Notes on a nanobody against a flavin reductase family protein

The target was a flavin reductase family protein, or possibly one domain of it; proteins of this family typically work with a flavin. All residues below are numbered sequentially along the chains as shown, not by an antibody scheme.

Target sequence: MKKKDEVSAFSYLDETIQRLSEPGLLLVSGNMKRANVMTIGWGLLGIFWSKPFFVVAVRPSRYTHKFIEKTRDFTVNVPGRGMEETVAYCGTVSGRDRDKFEERGLTMLPSRRVSSPIIEECIINYECRVAYKTIVNIEELSSSILSLCYPYGDYHTLYFGEILTVHADEKLK

The site combined helix, strand and loop. Its apolar and aromatic parts included the target's I40, A88, L148, P151 and Y152. Charge came from E22, R59 and R62, and T92 sat at a helix position near the binder's CDR1.

The binder was a nanobody, a single antibody domain that makes most of its contacts through three loops, CDR1 to CDR3.

Starting binder sequence: QVQLVESGGGLVQAGGSLRLSCAASGSIADYEILGWYRQAPGKQRELVAAISKSGILKYADSVKGRFTLSRDNAKNTVYLQMNSLKPEDTAVYYCNVMSYRIYWGQGTQVTVSS

Backbone model:
């Protein structure tokens, strides 16, 4: 069992953003009996409504969307070195038909503040409660983004997740 | 991470045909969107054709009836058949695949002479 310490919401902001860009982060929602994982490559971290937030984007067609709509919470899990193939798999394969946790050897652990599990193998775990959501408004998109990202619609739901706690591998510092 | 390599570009006279290929280094069956884009000098990159994971096709109005996108999942290849080519089709053509990230090929030049 890897030891993790509670840290401030933005202690590892730089590392989190770098790994969001490459290889991606692992978004989890559900509970210990049933949860789903998908890879995210888009997100924002910052201060909204005077609280720390992690904003994530999920298409309605992705299986994880159903889980977040039900739980109204999620975790974001920052992969460690060597997890690149697992991250790619979780971003291209649907959990509707497969147990991605079992297939890729990902260990679910109970979260401290939310129903959605964390992933033990990841080096940083963000536990987030949805405070607000919105659907990307086609009328407000630039034409280049619309044509590139939404040729078939399926506009992302943006989930504004209040960061309730963050735990990080003690080896990071 | 997937690498995409376009081929089949070249010089062709107006009214002619070309077939572009985009070979992927890995499986394309799992991507949500596969697409062809083009960029003429001084213009923004624009959609030419796309296919969803479920097989739904979309074409730019300027190419409807002339271009056909197809895919071969067993060969991890996407094709663009371009018929009745016009000088305004002159551009660098790029293929892409999209999931949580977008991967682009390096592009292949298509030049249509009058």
């Amino acid at each position: 069992m890897k030891k993790k310490d509670e840290v401030s919401a933005f202690s590892y902001l730089d590392e989190t953003i770098q790994r969001l860009s490459e290889p991606g982060l692992l978004l989890v929602s559900g509970n210990m009996k049933r949860a789903n994982v998908m890879t995210i490559g888009w997100g924002l971290l910052g201060i909204f409504w005077s609280k720390p937030f992690f904003v994530v984007a999920v298409r309605p067609s992705r299986y994880t969307h159903k889980f977040i709509e039900k739980t109204r919470d999620f975790t974001v899990n920052v992969p460690g070195r060597g997890m690149e193939e697992t991250v790619a798999y979780c971003g291209t394969v649907s959990g509707r038909d497969r147990d991605k946790f079992e297939e890729r050897g990902l260990t679910m652990l109970p979260s401290r503040r939310v129903s959605s599990p964390i992933i033990e193998e990841c080096i940083i775990n963000y536990e987030c409660r949805v405070a607000y959501k919105t659907i990307v408004n086609i009328e407000e998109l630039s034409s280049s983004i619309l044509s590139l990202c939404y040729p078939y619609g399926d506009y992302h739901t943006l989930y504004f997740g209040e960061i309730l706690t963050v735990h990080a591998d003690e080896k990071l510092k | 991470q997937v690498q995409l390599v376009e081929s089949g570009g070249g010089l062709v006279q107006a009214g002619g045909s070309l077939r572009l290929s985009c070979a992927a280094s890995g499986s394309i069956a799992d991507y949500e969107i596969l697409g062809w884009y083009r960029q003429a000098p001084g213009k923004q990159r624009e959609l030419v054709a796309a296919i969803s994971k479920s097989g739904i096709l979309k074409y730019a109005d300027s190419v409807k009836g002339r271009f056909t996108l197809s895919r071969d999942n067993a060969k991890n290849t996407v094709y663009l058949q371009m018929n009745s080519l016009k000088p305004e089709d002159t551009a660098v053509y790029y293929c892409n695949v999209m999931s949580y990230r977008i991967y682009w090929g390096q592009g292949t030049q298509v030049t249509v002479s009058s």

In the starting model, the binder's CDR2 lay along the target's P151 and Y152. In CDR3, the binder's Y100 rested on T39, I40, A88 and G91, while R101 paired with E22. The framework residues Y37 and W104 added contacts to L148. Everything here, structures and outcomes alike, was computed; nothing was measured in an assay. Each round tested one or more swaps on the parent, meaning the best design so far.

The first round combined S52V and L57I in CDR2 with S99H and Y100N in CDR3. The set was predicted to be badly damaging, and the parent stayed. S52 had bonded through its backbone to the target's Y152, and Y100 had covered T39, I40, A88 and G91; L57 and S99 had only grazed the target. The new model gave no dependable placement, so its contacts can't be read. Asparagine is smaller than tyrosine and has no ring, which may have cost apolar contact, but four swaps came together and none can be blamed alone.

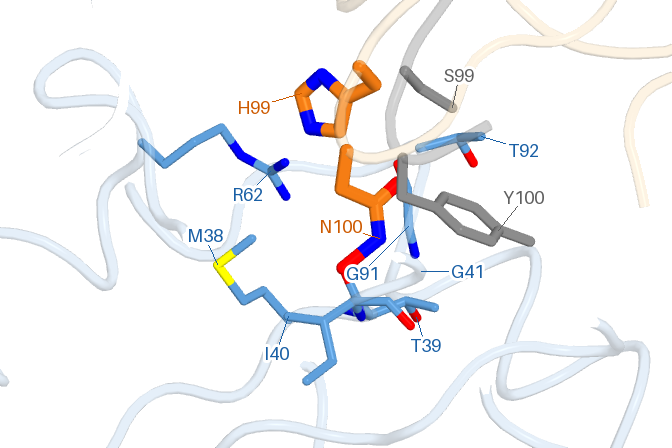
Y100N and S99H near the target's T39, I40, G91 and T92, with old side chains gray, new ones orange and target residues blue. Only one of the repeated predictions is pictured each time, with dashes for its possible hydrogen bonds; the text counts only contacts that most of the models share.

The next round made a single swap in CDR2, I56V. Predicted binding was essentially unchanged, and the parent was kept. Both side chains lay against the target's Y152, and the backbone at 56 kept its hydrogen bond to that residue. Valine is only slightly smaller than isoleucine and just as apolar, which probably explains the small effect.

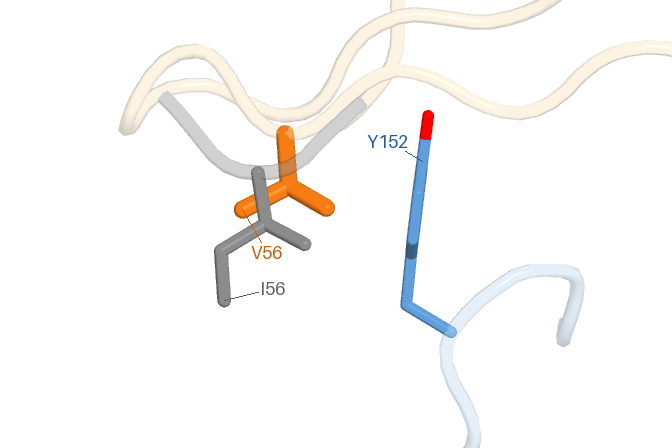
I56V beside the target's Y152.

I33V, in CDR1, followed. The model called it tolerated, with no real change, so I33 remained in the parent. Isoleucine had rested on the target's P151 and Y152, and valine did the same. The likely reason is again a close match in size and character.

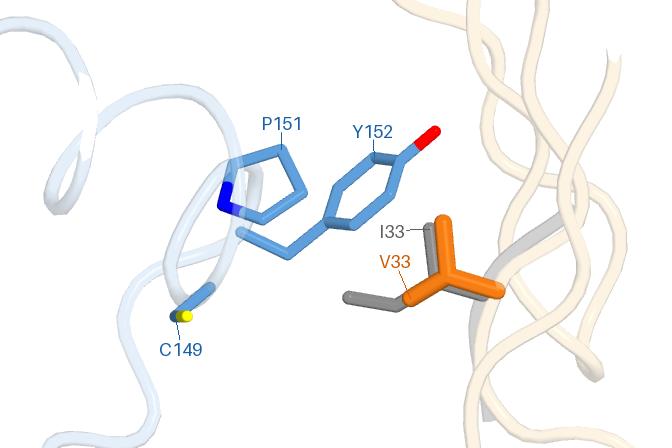
I33V with the target's C149, P151 and Y152.

I51L, in CDR2, was the next swap. It came out about level with the parent, which was left as it was. The backbone at I51 had hydrogen-bonded to the target's Y152; with leucine that bond was gone and only a marginal contact remained. The contacts alone would suggest a loss, and they don't explain why none was predicted.

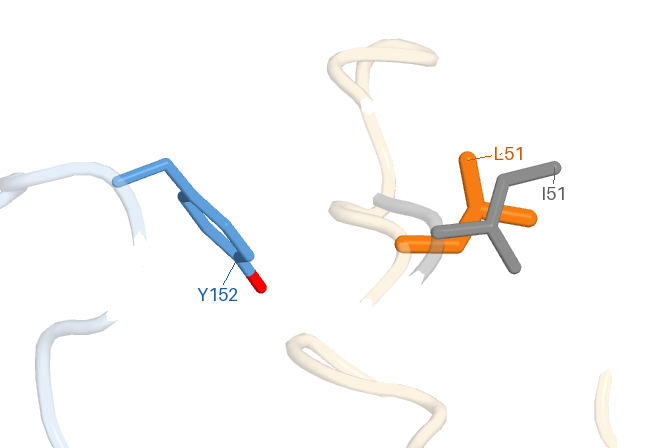
I51L beside the target's Y152.

In CDR3, R101S was tried. The design was predicted to bind about as well as before, and R101 stayed in the parent. The arginine side chain had formed a salt bridge with the target's E22 and a hydrogen bond to the backbone of S21. Serine, short and uncharged, made only slight contact with W42. Elsewhere, the binder's Q1 moved against E22, and the backbone of Y100 bonded to that of G41, which may have made up for the lost charge pair.

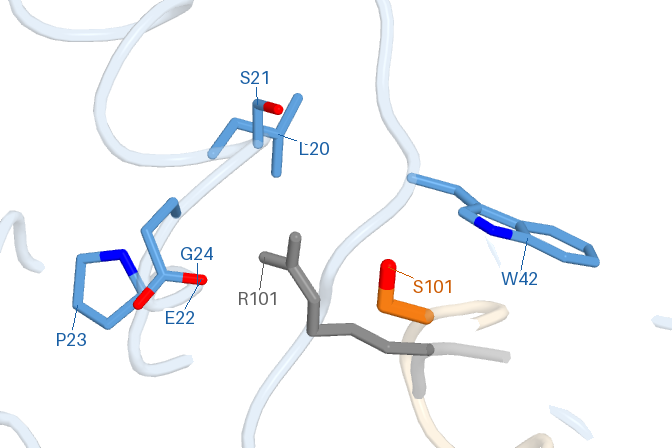
R101S with the target's S21, E22, P23 and W42.

Y100F changed the neighboring residue in CDR3. The predicted effect was neutral, and the parent did not change. Phenylalanine kept the ring against the target's T39, I40 and G91, though contact with A88 dropped out, and R101 gained a hydrogen bond to the backbone of P23. The tyrosine's hydroxyl therefore seems less important here than its aromatic ring.

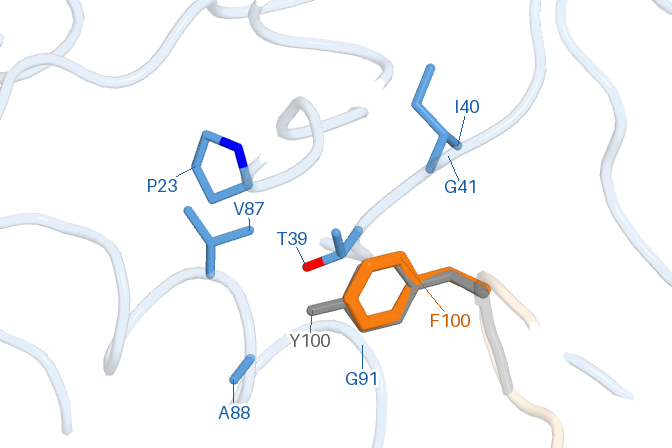
Y100F with the target's P23, T39, I40, A88 and G91.

The swap in the following round was K58R, in CDR2. By the model it was no more and no less likely to bind, and K58 was retained. Either side chain hydrogen-bonded to the backbone of the target's P151 and lay against P151 and Y152. Both are long and positively charged, which fits the unchanged result.

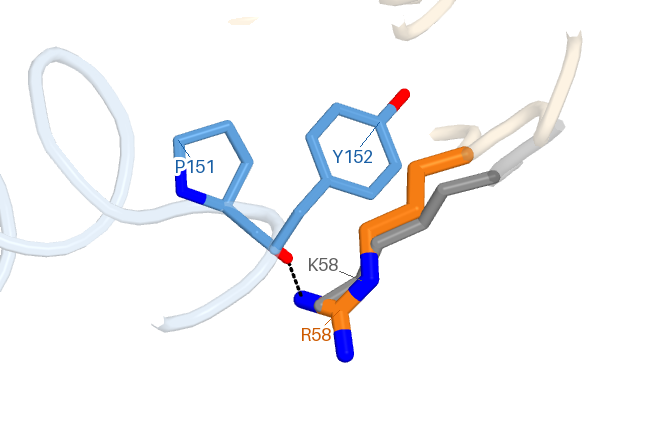
K58R with the target's P151 and Y152.

Then S52T and I56L in CDR2 were joined with Y100F and R101M in CDR3. The combination was predicted to bind more weakly, so the parent stood. T52 still touched the target's Y152 but lost the backbone bond, and L56 held no lasting contact. F100 covered the same residues as Y100. M101 lay against S21 and P23, without the salt bridge to E22 that an uncharged side chain cannot form. Y100F had been neutral alone, but the loss can't be assigned among the other swaps or their combination.

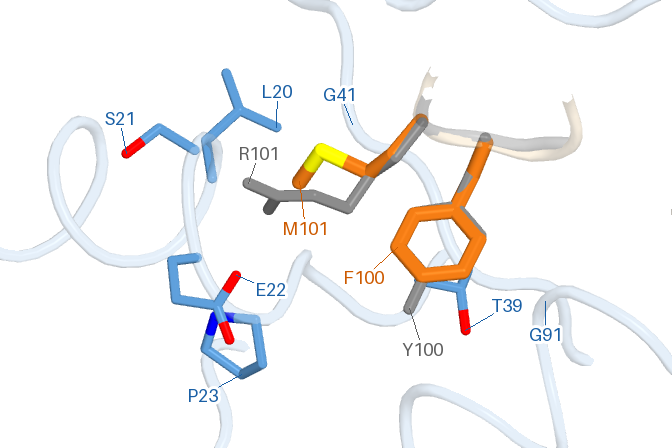
Y100F and R101M with the target's S21, E22, P23, T39 and G91.

D30G, in CDR1, was tested alone. It was predicted to be advantageous, a plain gain, and became part of the parent. Aspartate had rested on the target's T92, which glycine scarcely reached. Other contacts appeared: the binder's E32 formed a salt bridge with R62, I33 reached C149, and Y100 touched G41. Glycine has no side chain and is flexible, so it may have let CDR1 settle better.

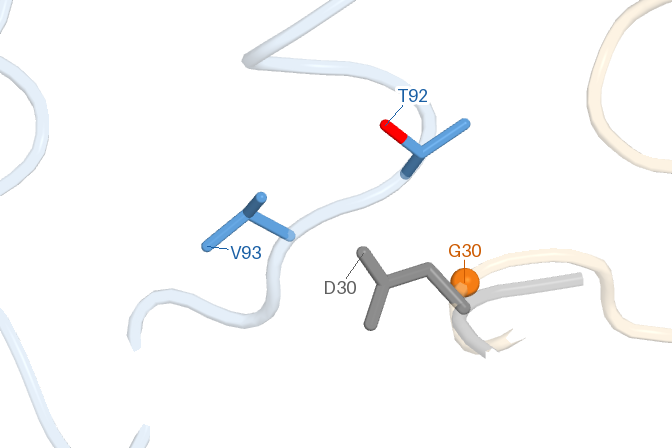
D30G with the target's T92 and V93.

On this new parent, I33V was tried again. This time it was predicted to bind more weakly, and I33 stayed. Isoleucine had touched the target's C149, P151 and Y152; valine kept the last two but lost C149. Its shorter side chain may account for the missing contact, which the original parent had not made either.

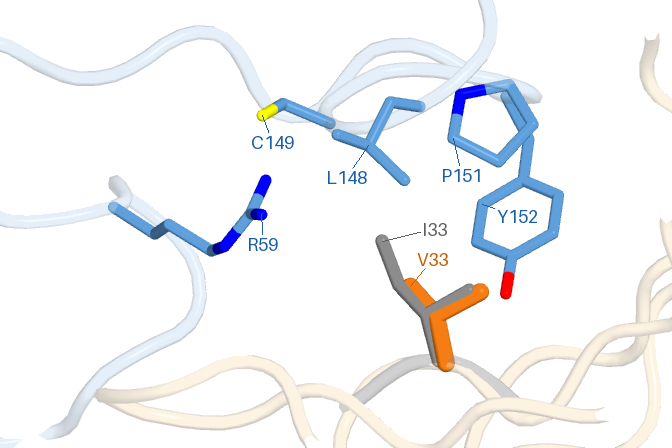
I33V with the target's C149, P151 and Y152, shown on the parent carrying G30.

Another group joined S52F and K53N in CDR2 to M98F and Y100N in CDR3. The model predicted a large loss, and the parent was unchanged. Before the swaps, S52 had lain on the target's Y152, K53 had made only slight contact, M98 had covered L148 and C149, and Y100 had rested on T39, I40, G41 and G91. The new placement was too uncertain to interpret. Y100N again removed an aromatic ring from an apolar patch, a possible contributor, but the swaps were not separated.

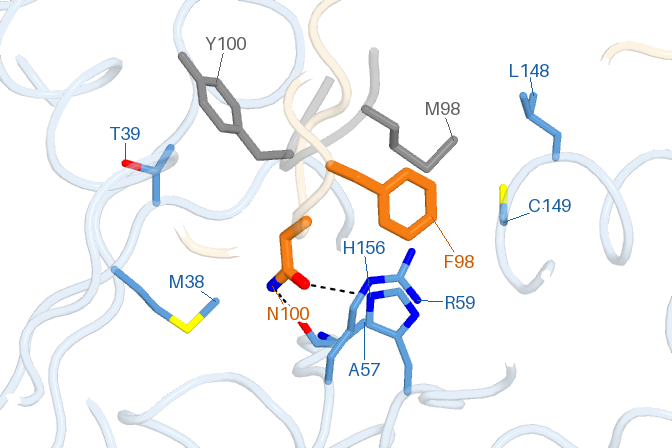
Y100N and M98F with the target's T39, L148 and C149.

S99A, in CDR3, came next. It was predicted to be tolerated, with no clear change, and S99 remained. Serine had grazed the target's G91 and T92, and alanine grazed only G91. Both are small and sit at the margin of the contact, so a weak effect is reasonable.

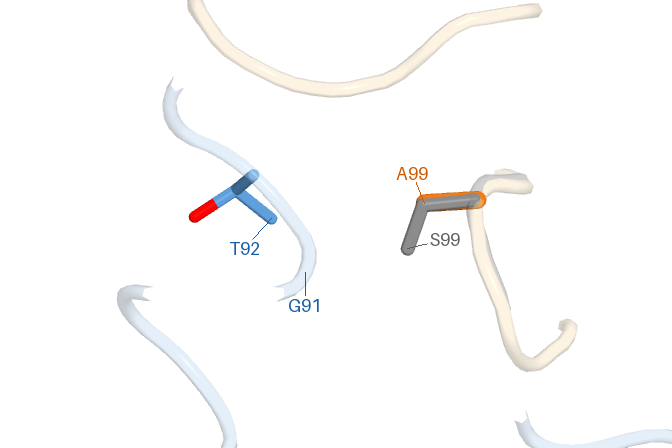
S99A near the target's G91 and T92.

The next round brought together E32D in CDR1, S52N and I56V in CDR2, and S99A in CDR3. The set was predicted to bind more tightly, and all four swaps entered the parent. D32 kept the salt bridge with the target's R62, though E32's backbone bond to Y152 was lost; E32 had also sat near the like-charged D154. At 52 and 56, backbone bonds to Y152 appeared, as did one from A50, and K58 bonded to the backbone of P151. Contacts from I33 to C149 and from Y100 to G41 disappeared. The added hydrogen bonds may have helped. I56V and S99A had been neutral alone on earlier parents, but the gain still belongs to the set.

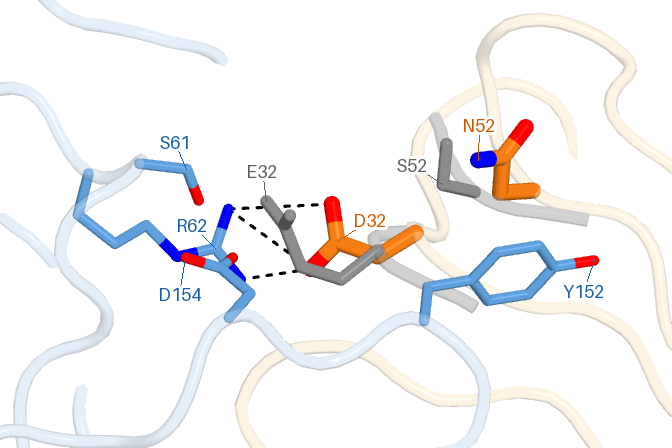
E32D and S52N with the target's R62, Y152 and D154.

I33V then returned on the updated parent. It was predicted to be a gain, and V33 was carried forward. Valine kept contact with the target's Y152 but not P151, which M98 now touched. M98 and I102 left L148, and R101 no longer lay against E22. The contacts don't explain the improvement; with three different results for one swap, its effect evidently depended on the surrounding sequence.

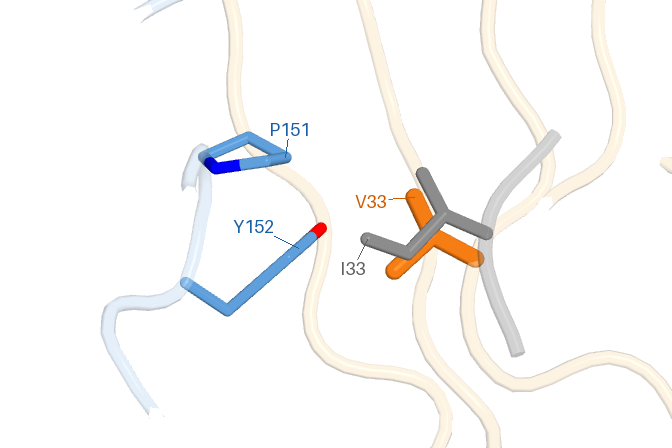
I33V with the target's P151 and Y152, shown on the parent carrying D32 and N52.

The swaps in the next set were G30D and V33T in CDR1, N52P in CDR2 and M98Q in CDR3. Together they were predicted to be severely damaging, and none was kept. D30 lay against the target's V93, T33 hydrogen-bonded to Y152, and Q98 exchanged contact with C149 and P151 for a bond to the backbone of L148. D32 now paired with R59, but the backbone bonds from A50, I51 and position 52 to Y152 were gone. Proline is rigid and lacks a backbone hydrogen to donate, so it may have disturbed CDR2, though the other swaps could share the blame.

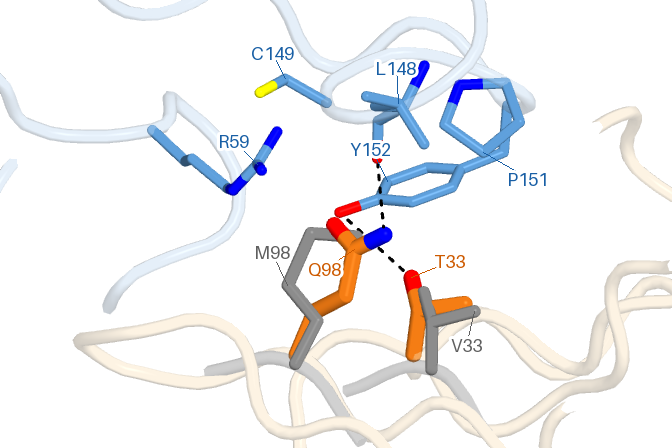
M98Q and V33T with the target's L148, C149, P151 and Y152.

Y31D, D32N and V33I in CDR1 were then combined with L57P in CDR2. Predicted binding was far weaker, and the parent held. Y31 had rested on the target's T92, while D31 only brushed T92 and S94. N32 lost the salt bridge with R62, as expected for an uncharged side chain. I33 still touched Y152, and P57 remained marginal, but I51's backbone bond to Y152 vanished. No single swap can be held responsible.

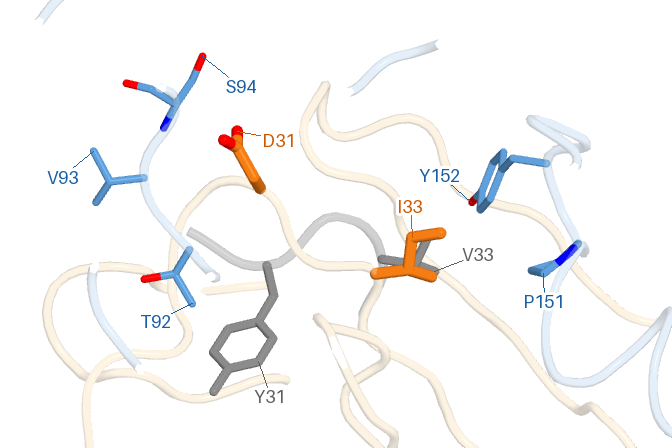
V33I and Y31D with the target's T92, S94, P151 and Y152.

A further round grouped G30R in CDR1, N52S and K58R in CDR2, and Y100R in CDR3. The result was a large predicted loss, and the parent was retained. G30 had barely met the target's T92, N52 had held Y152, K58 had bonded to the backbone of P151, and Y100 had covered T39, I40, A88 and G91. No trustworthy placement emerged for the new side chains. Arginine's charge suits that mostly apolar patch poorly, a possible reason, but the round did not isolate it.

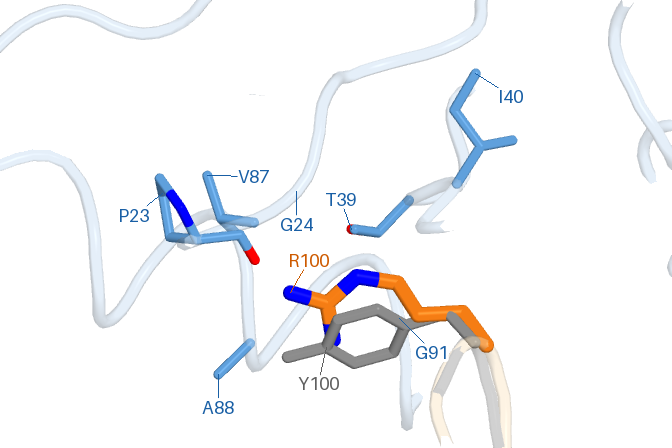
Y100R, laid onto the earlier design's pose, with the target's T39, I40, A88 and G91.

The overall best was therefore the parent carrying D30G/E32D/I33V/S52N/I56V/S99A. It was predicted to bind far more tightly than the starting design, with a confidently modelled interface.

Final binder sequence: QVQLVESGGGLVQAGGSLRLSCAASGSIAGYDVLGWYRQAPGKQRELVAAINKSGVLKYADSVKGRFTLSRDNAKNTVYLQMNSLKPEDTAVYYCNVMAYRIYWGQGTQVTVSS

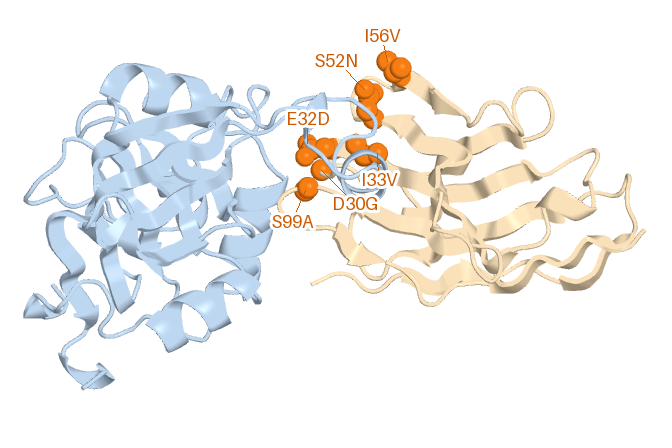
The whole final complex, with the target pale blue, the binder pale orange and the side chains that differ from the start as orange spheres.

Taken together, the predictions favor a binder that holds the target's Y152 and P151 with CDR2 and covers the T39, I40, A88 and G91 patch with CDR3. At 100, they favor an aromatic side chain: phenylalanine matched tyrosine, while asparagine and arginine appeared only in sets with large predicted losses. At 98, methionine served well against C149 and its neighbors; phenylalanine and glutamine fared badly, but only in company.

In CDR2, small or medium side chains at 50, 52 and 56 suited Y152, with backbone hydrogen bonds a recurring feature. A long positive side chain at 58 could reach the backbone of P151. Proline at 52 or 57 is best avoided, though neither was tested alone.

In CDR1, glycine at 30 was the clearest single gain. An acid at 32 could pair with R62, and a medium apolar side chain suited 33, where the choice between valine and isoleucine depended on the rest of the binder. Arginine at 101 offered a charge partner for E22, yet serine was tolerated, so that pair looks useful rather than essential. Position 99 accepted serine or alanine. The broader caution is to recheck a swap whenever the parent changes.